# Fitting a minibinder to a GIY-YIG nuclease family protein

An arginine, long and positively charged, sits on a strand near a leucine-rich helix at this site on a GIY-YIG nuclease family protein from Alphaproteobacteria.

Target sequence: MGTIVTWPGASGTSYRTELFPIGTQFNAVSGVYILCASTSPDRWTALYVGETQSLYDRLNANPGAHDGIVCASGCGATHIAVMRADGDALRLLVETDLRHSLNPPCNKQSVPAKTIADILG

Starting binder, 67 residues: NNEEEELKRLTKKLDEAFDKLKKAIESGEVSPEELERMIRELKKVFREQLEAVNRYPFLREGDVEQQ

This is the structural model for those sequences.
């Protein structure tokens, strides 16, 4: 159904995500998501990396209340790349690894200590 | 179902390995050699869980559910 986009982490891990138009309805599963825009037909630029215990709650129920999502939309995000990530550890490790690698313009908080990201790399 | 049980098992395993490593780092009482062993174990479990979630994403209504 959706297009697959692979994102590099700072650790050298590759993360397989499924790409959806903004507005796609999600189940209430835990995940990591990347708001992105196309820079060419086969290239996607990450504008914001986020995580949530519920994709539905974050992306469908009230996306306008989330500053990172609002910022990415203002930067031209058209799509969301999503992967499932059960559990607190997986979500933290994946999000941190991706933020270090991609340095998205809409992630305005400092990236968590590099020690956590270095654990994977 | 088997897939759901596998995901639960791997989630618990990763959470426990990560928590154990975090506590060891915060204590400052664990040798560099033991930290390296704990990091290698964490990486192994992390990759196992990544593979499992890639097989069973269930991101949207209409994805196949395990019976």
């Amino acid at each position: 159904m959706g297009t697959i986009v692979t994102w590099p982490g700072a650790s050298g891990t590759s993360y397989r995500t499924e790409l959806f138009p903004i507005g796609t309805q999600f189940n209430a599963v835990s995940g990591v998501y990347i708001l992105c825009a196309s820079t060419s037909p086969d290239r996607w630029t990450a504008l914001y990396v986020g995580e949530t215990q519920s994709l539905y709650d974050r992306l469908n129920a009230n996306p306008g209340a989330h500053d990172g999502i609002v910022c990415a939309s203002g930067c031209g995000a058209t799509h969301i790349a999503v992967m499932r990530a059960d559990g607190d550890a997986l979500r933290l490790l994946v999000e941190t690894d991706l933020r270090h690698s991609l340095n998205p313009p809409c992630n305005k908080q400092s990236v968590p200590a590099k020690t956590i990201a270095d654990i994977l790399g | 179902n088997n897939e759901e049980e596998e995901l639960k098992r791997l989630t618990k395993k990763l959470d426990e390995a990560f928590d154990k490593l975090k506590k060891a780092i915060e204590s400052g009482e664990v040798s560099p050699e033991e930290l390296e062993r704990m990091i290698r174990e964490l990486k192994k479990v992390f990759r196992e869980q990544l593979e499992a979630v890639n097989r069973y994403p269930f991101l949207r209504e209409g994805d196949v559910e395990q019976q």

The binder's two helices lay against the target's helical leucines, and its trailing loop ran past that arginine, Arg84. All structures and binding outcomes here were computed, not measured. Each round modified the best design so far, called the parent.

## Round 1: L14H and F58K

The binder's Leu14, in helix 1, rested against the target's Ala89 and Leu90, while its loop residue Phe58 made a backbone hydrogen bond to the target's Asn27. The predicted effect was positive, and both substitutions were kept. His14 and Lys58 preserved those contacts, and the binder's Asp15 gained a hydrogen bond to the target's Asp88 backbone. Closer seating of helix 1 may have helped, but neither substitution was tested alone.

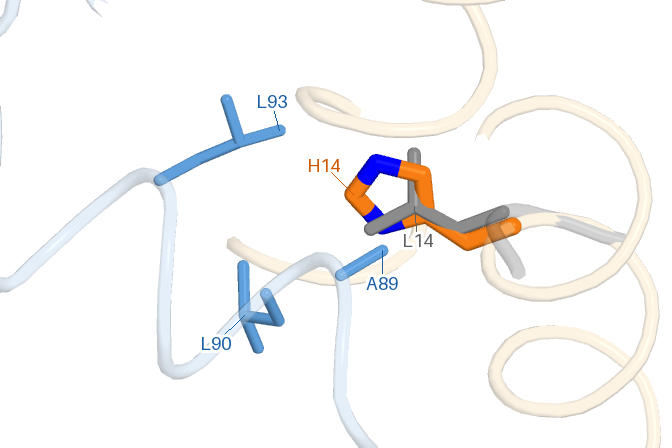
L14H with target Ala89, Leu90 and Leu93; close-ups show old side chains gray, new ones orange and target residues blue. Dashes in these pictures mark polar contacts in a single prediction; a bond that most other predictions lack is treated as absent in the text.

## Round 2: F46L

Phe46, in binder helix 2, nestled among the target's Tyr15, Leu90, Leu93, Val94 and Leu120. Computed binding fell sharply. Leucine only grazed Leu90 and Leu120, suggesting that this hydrophobic patch needed the breadth of the phenyl ring.

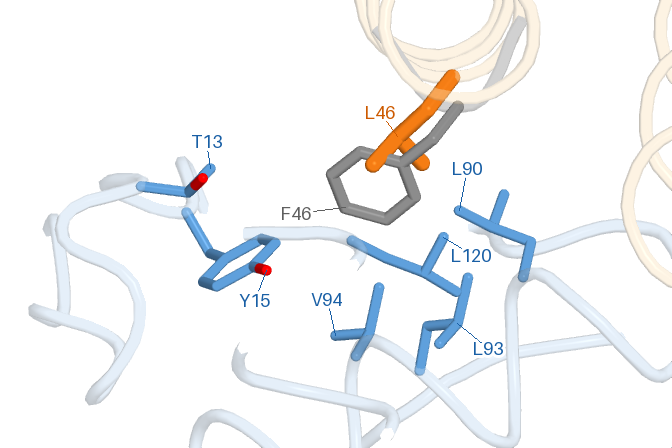
F46L with target Tyr15, Leu90, Leu93, Val94 and Leu120.

## Round 3: L59K

The binder's loop residue Leu59 lay against the target's Glu18, Val82, Met83 and Arg84, and shared a backbone hydrogen bond with Asn27. The variant was predicted to bind far worse and could not be placed reliably. Lysine probably brought charge into a partly buried spot near Arg84.

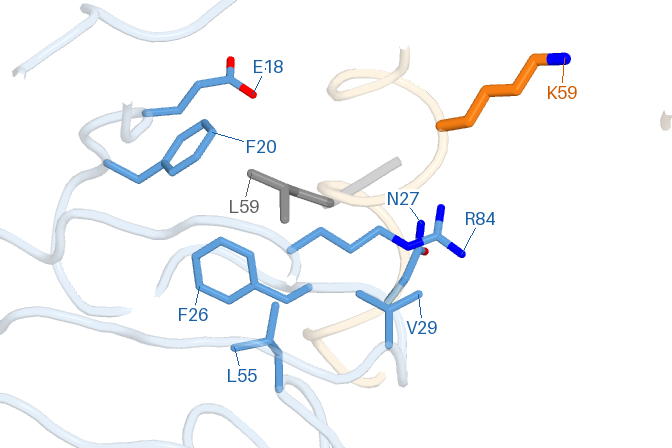
L59K overlaid on the parent's pose, with target Glu18, Asn27 and Arg84.

## Round 4: L7I and Y56N

Leu7, in binder helix 1, brushed the target's Arg84 and Asp86, and the backbone of the binder's loop residue Tyr56 hydrogen-bonded to Arg84. The predicted effect was strongly negative. With no dependable pose, this round could not separate the two substitutions.

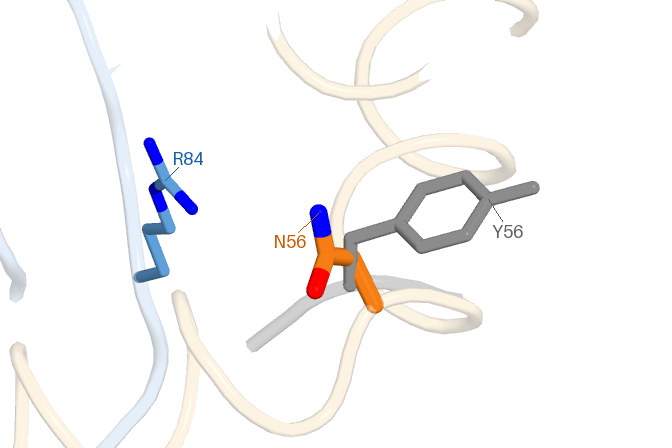
Y56N overlaid on the parent's pose, with target Arg84.

## Round 5: F18V and L59M

Phe18, in binder helix 1, covered the target's Ala89 and Leu93, while the binder's Leu59 sat against the Val82–Arg84 strand. Computed binding dropped steeply, and the pose became uncertain. Valine's shorter reach or methionine's flexibility could have loosened the fit.

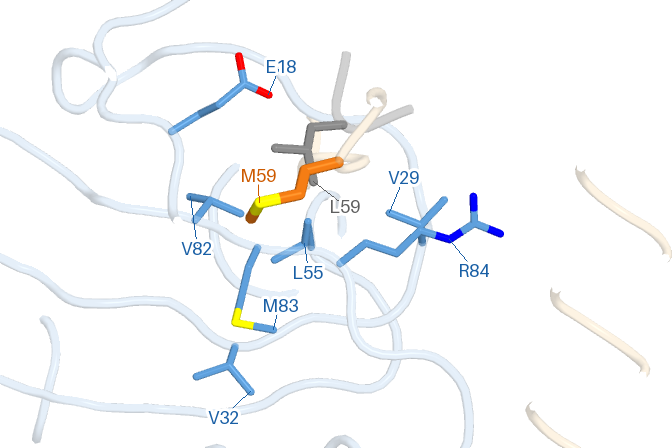
L59M overlaid on the parent's pose, with target Val82, Met83 and Arg84.

## Round 6: F46I and K58M

The binder's Phe46 occupied the hydrophobic patch, and its Lys58 backbone bonded to the target's Asn27. This pair was predicted to bind much worse. The binder shifted, with Ile46 meeting the target's Ala89, Leu90 and Leu93, and Met58 its Arg16 and Met83. Losing the ring was a plausible cause, though Met58 may have contributed.

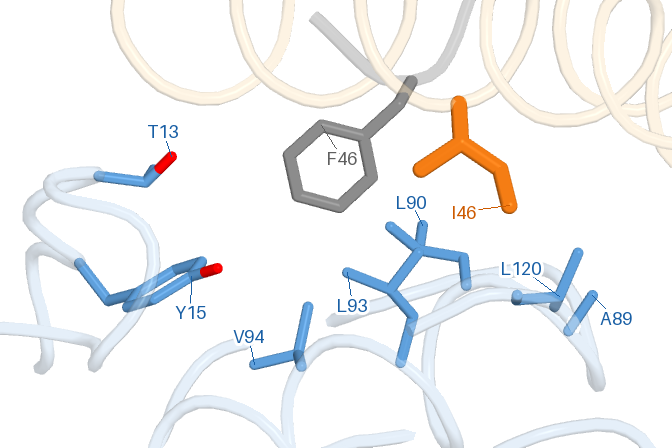
F46I with target Tyr15, Ala89, Leu90 and Leu93.

## Round 7: N54Y and L59H

Asn54, in binder helix 2, skimmed the target's Arg16, and the binder's Leu59 lay along the neighboring Val82–Arg84 strand. The predicted effect was heavily negative, with no convincing pose. A polar ring may have fitted leucine's niche poorly, but Tyr54's share was unknown.

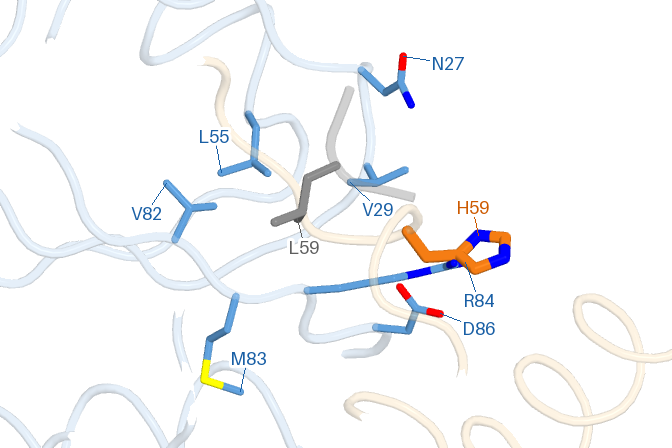
L59H overlaid on the parent's pose, with target Asn27, Val82 and Arg84.

## Round 8: F46H and V53I

In binder helix 2, Phe46 filled the hydrophobic patch and Val53 touched the target's Arg84 and Leu90. Computed binding went far down. The binder moved, taking His46 to the target's Cys75 and Leu120, and Ile53 loosely to its Thr45 and Pro105. Histidine's polarity, isoleucine's extra bulk or both may have dislodged it.

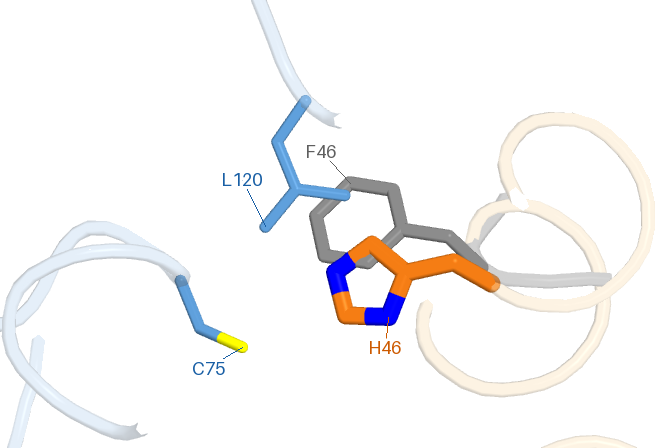
F46H with target Cys75 and Leu120, the parent overlaid on the new pose.

## Round 9: L50D and K58H

Leu50, in binder helix 2, leaned on the target's Tyr15 and Leu90, while the binder's Lys58 held Asn27 through its backbone. The variant was predicted to bind far worse, and its placement was unresolved. Burying aspartate's charge against nonpolar neighbors was a likely cost, although His58 could not be excluded.

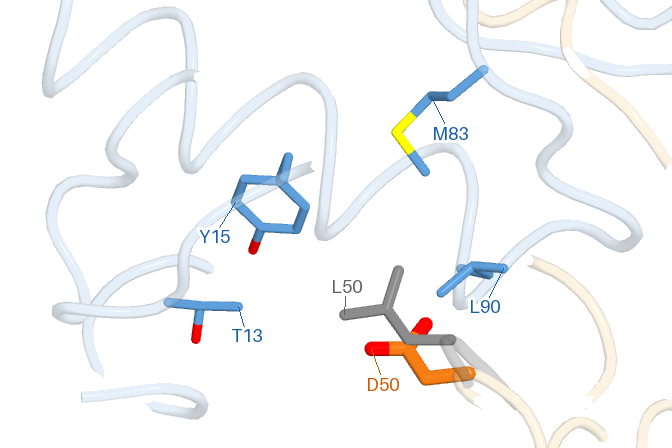
L50D overlaid on the parent's pose, with target Tyr15 and Leu90.

## Round 10: L7W

The binder's Leu7 made glancing contact with the target's Arg84 and Asp86. Tryptophan's predicted effect was strongly negative. No trustworthy pose emerged, perhaps because its large ring crowded this edge of the site.

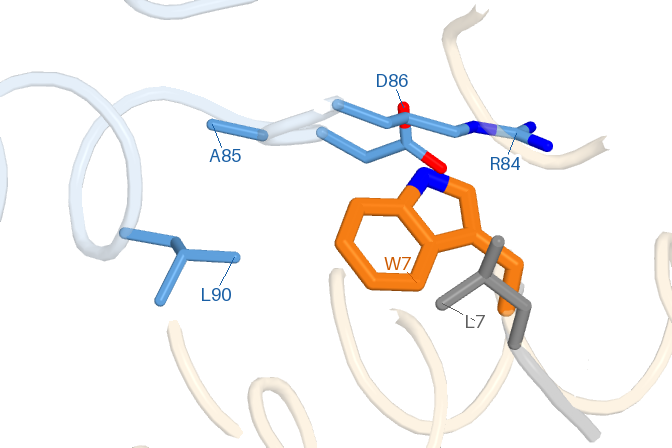
L7W overlaid on the parent's pose, with target Arg84 and Asp86.

## Round 11: L59N

The binder's Leu59 was tucked beside the target's Glu18 and Val82–Arg84 strand. Computed binding plunged, leaving the pose undefined. Asparagine is neutral and near leucine in size, so the niche apparently needed a nonpolar surface.

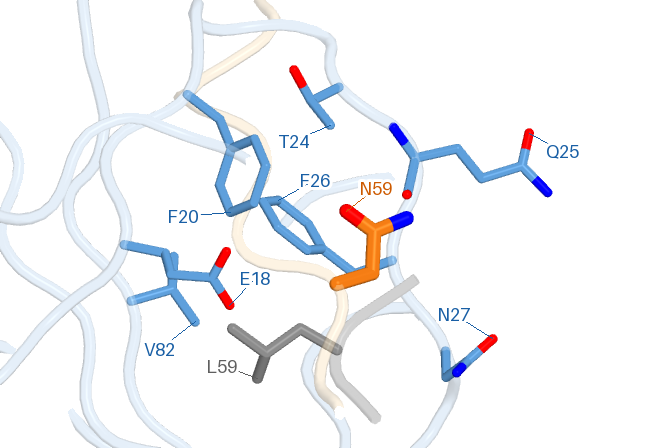
L59N overlaid on the parent's pose, with target Glu18, Asn27 and Val82.

## Round 12: V53W

The binder's Val53 sat between the target's Arg84 and Leu90. With tryptophan, the design was predicted to bind much worse. It found no reliable pose, probably because the gap was too narrow for an indole ring.

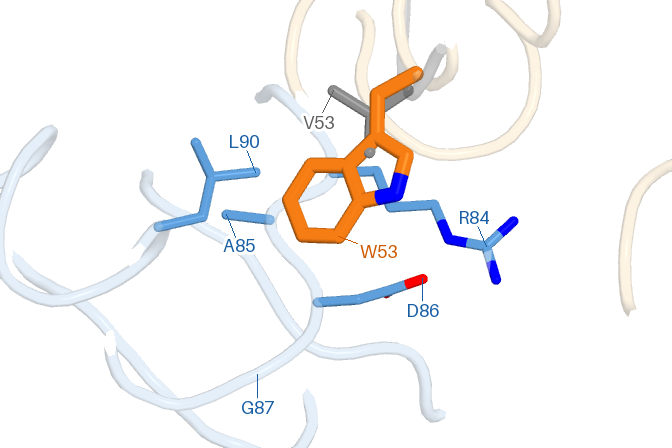
V53W overlaid on the parent's pose, with target Arg84 and Leu90.

## Round 13: E4D and P57I

Glu4, in binder helix 1, formed a salt bridge with the target's Arg84, and the binder's loop residue Pro57 grazed Glu18 and Arg84. The predicted effect was severely negative. The shorter Asp4 made no lasting contact, Ile57 only brushed Arg84, and the binder's Tyr56 and Lys58 lost their backbone bonds to the target. Either the missing salt bridge or a loop loosened without proline could explain this.

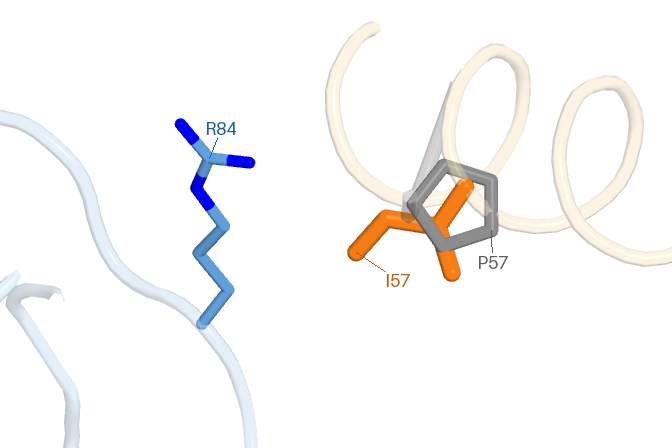
P57I with target Arg84, the parent overlaid on the new pose.

## Round 14: F18W

The binder's Phe18 lay over the target's Ala89 and Leu93. Computed binding went down sharply, and no credible pose remained. Tryptophan is also aromatic, so its size or shape was the likely problem.

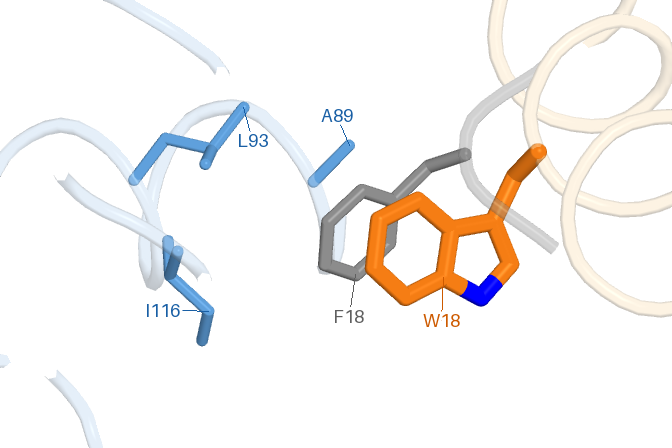
F18W overlaid on the parent's pose, with target Ala89, Leu93 and Ile116.

## Round 15: L59Y

The binder's Leu59 occupied its niche by the target's Val82 and Met83. The tyrosine variant was predicted to bind far worse and could not be positioned with confidence. Together with the earlier replacements, this suggested a space selective for both shape and nonpolar character.

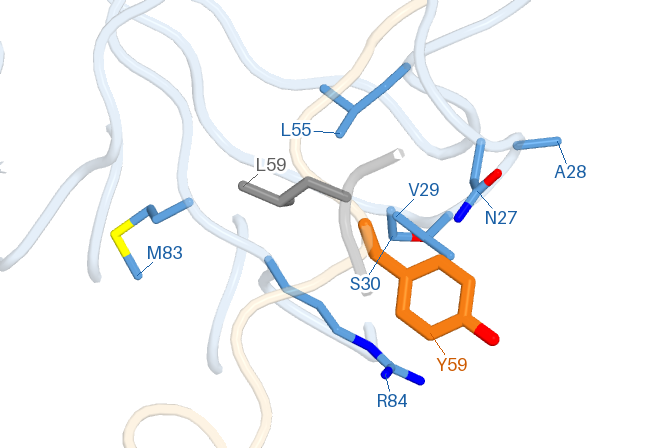
L59Y overlaid on the parent's pose, with target Asn27, Val29 and Arg84.

## Round 16: F46M and L50Q

The binder's Phe46 and Leu50, a helical turn apart, both touched the target's Tyr15 and Leu90. The predicted effect was strongly negative, and the pose was indeterminate. Removing a ring while adding a polar amide probably weakened their shared hydrophobic surface.

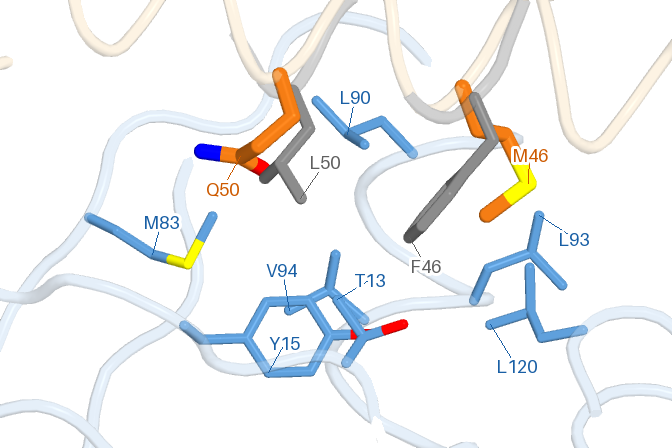
F46M and L50Q overlaid on the parent's pose, with target Tyr15, Leu90 and Leu93.

## Round 17: D19A and Q49H

Asp19, in binder helix 1, had no consistent target contact. Gln49, in helix 2, touched the target's Leu90 and hydrogen-bonded to its Asp86 backbone. Computed binding went up, and this variant became the parent. His49 kept Leu90 but lost the hydrogen bond, and Ala19 stayed clear of the target, so the contacts did not explain the gain. Alanine may have steadied the helix, but was not tested alone.

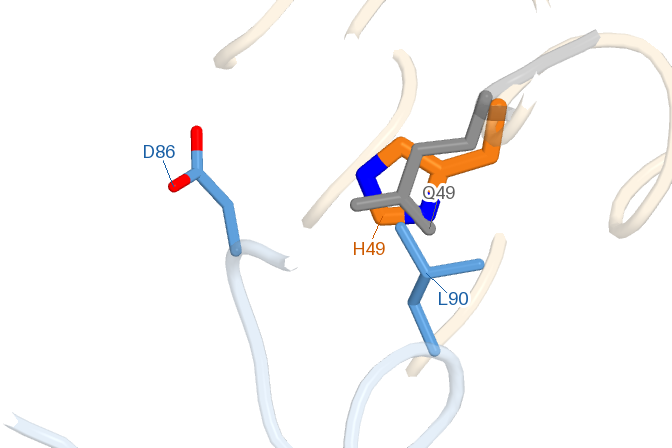
Q49H with target Asp86 and Leu90.

## Round 18: L7I

In the new parent, the binder's Leu7 rested firmly against the target's Arg84 and Asp86. The variant was predicted to bind better and was carried forward. Ile7 kept both contacts, and the binder's Lys58 gained one with the target's Val29, perhaps through subtle reseating. This cast suspicion on Y56N in round 4, although the parents differed.

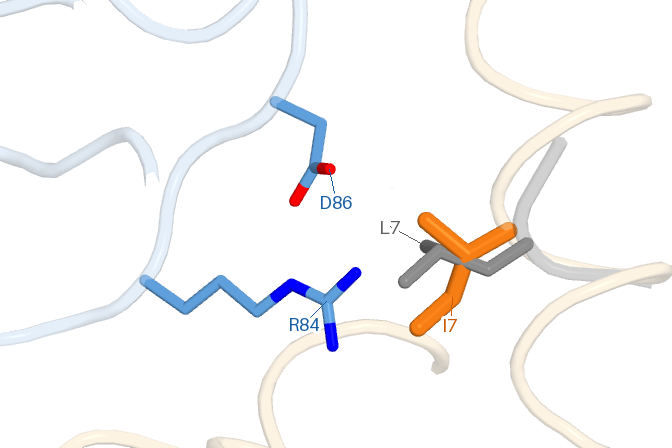
L7I with target Arg84 and Asp86.

## Round 19: L42F and F46V

In binder helix 2, Leu42 lightly touched the target's Ile119, and Phe46 spanned the hydrophobic patch. The predicted effect was negative, so the parent stayed. Phe42 reached the target's Ile116 and Leu120, but Val46 retained only Leu93, and the binder's Asp15 lost its bond to Asp88. The new ring may have partly compensated for the missing one.

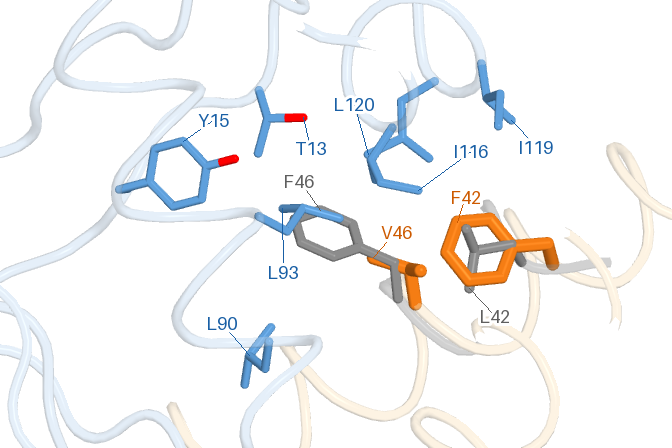
F46V and L42F with target Leu93, Ile116, Ile119 and Leu120.

## The resulting design

The best design came from round 18 and carried L7I, L14H, D19A, Q49H and F58K. It was predicted to bind far better than the start, with a confidently modelled interface.

Final sequence: NNEEEEIKRLTKKHDEAFAKLKKAIESGEVSPEELERMIRELKKVFREHLEAVNRYPKLREGDVEQQ

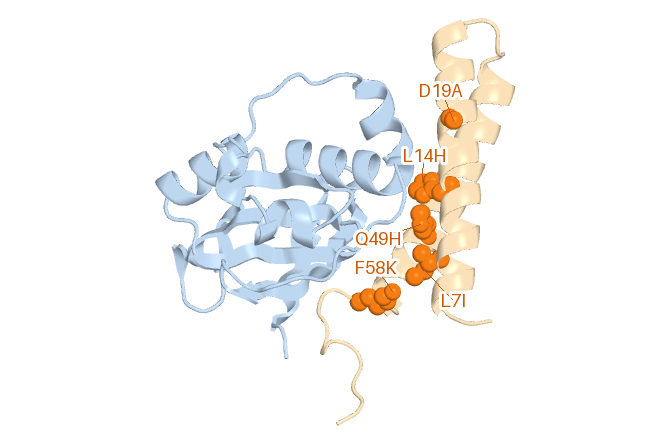
The final complex, target pale blue and binder pale orange, with side chains that differ from the start as orange spheres.

## What the target wants

The predictions favored three hydrophobic anchors on the binder: Phe46 among the target's Tyr15, Leu90, Leu93, Val94 and Leu120; Phe18 over its Ala89 and Leu93; and Leu59 against its Val82–Arg84 strand. Every variant that replaced one was predicted to bind worse.

Around these, the favored binder had compact nonpolar side chains at positions 7 and 53, with isoleucine preferred to leucine at 7. On evidence from paired substitutions only, it also kept Leu50 against the target's Tyr15, Glu4 within reach of Arg84 and Pro57 in the loop. Histidine was accommodated at binder positions 14 and 49, beside the target's Leu90. Hydrogen bonds tied the loop's backbone to the target's Asn27 and Arg84, and the binder's Asp15 to the backbone of Asp88 and Ala89.

The predictions argued against tryptophan at binder positions 7, 18 and 53, against a smaller side chain at 46, and against charged, polar or aromatic side chains at 59.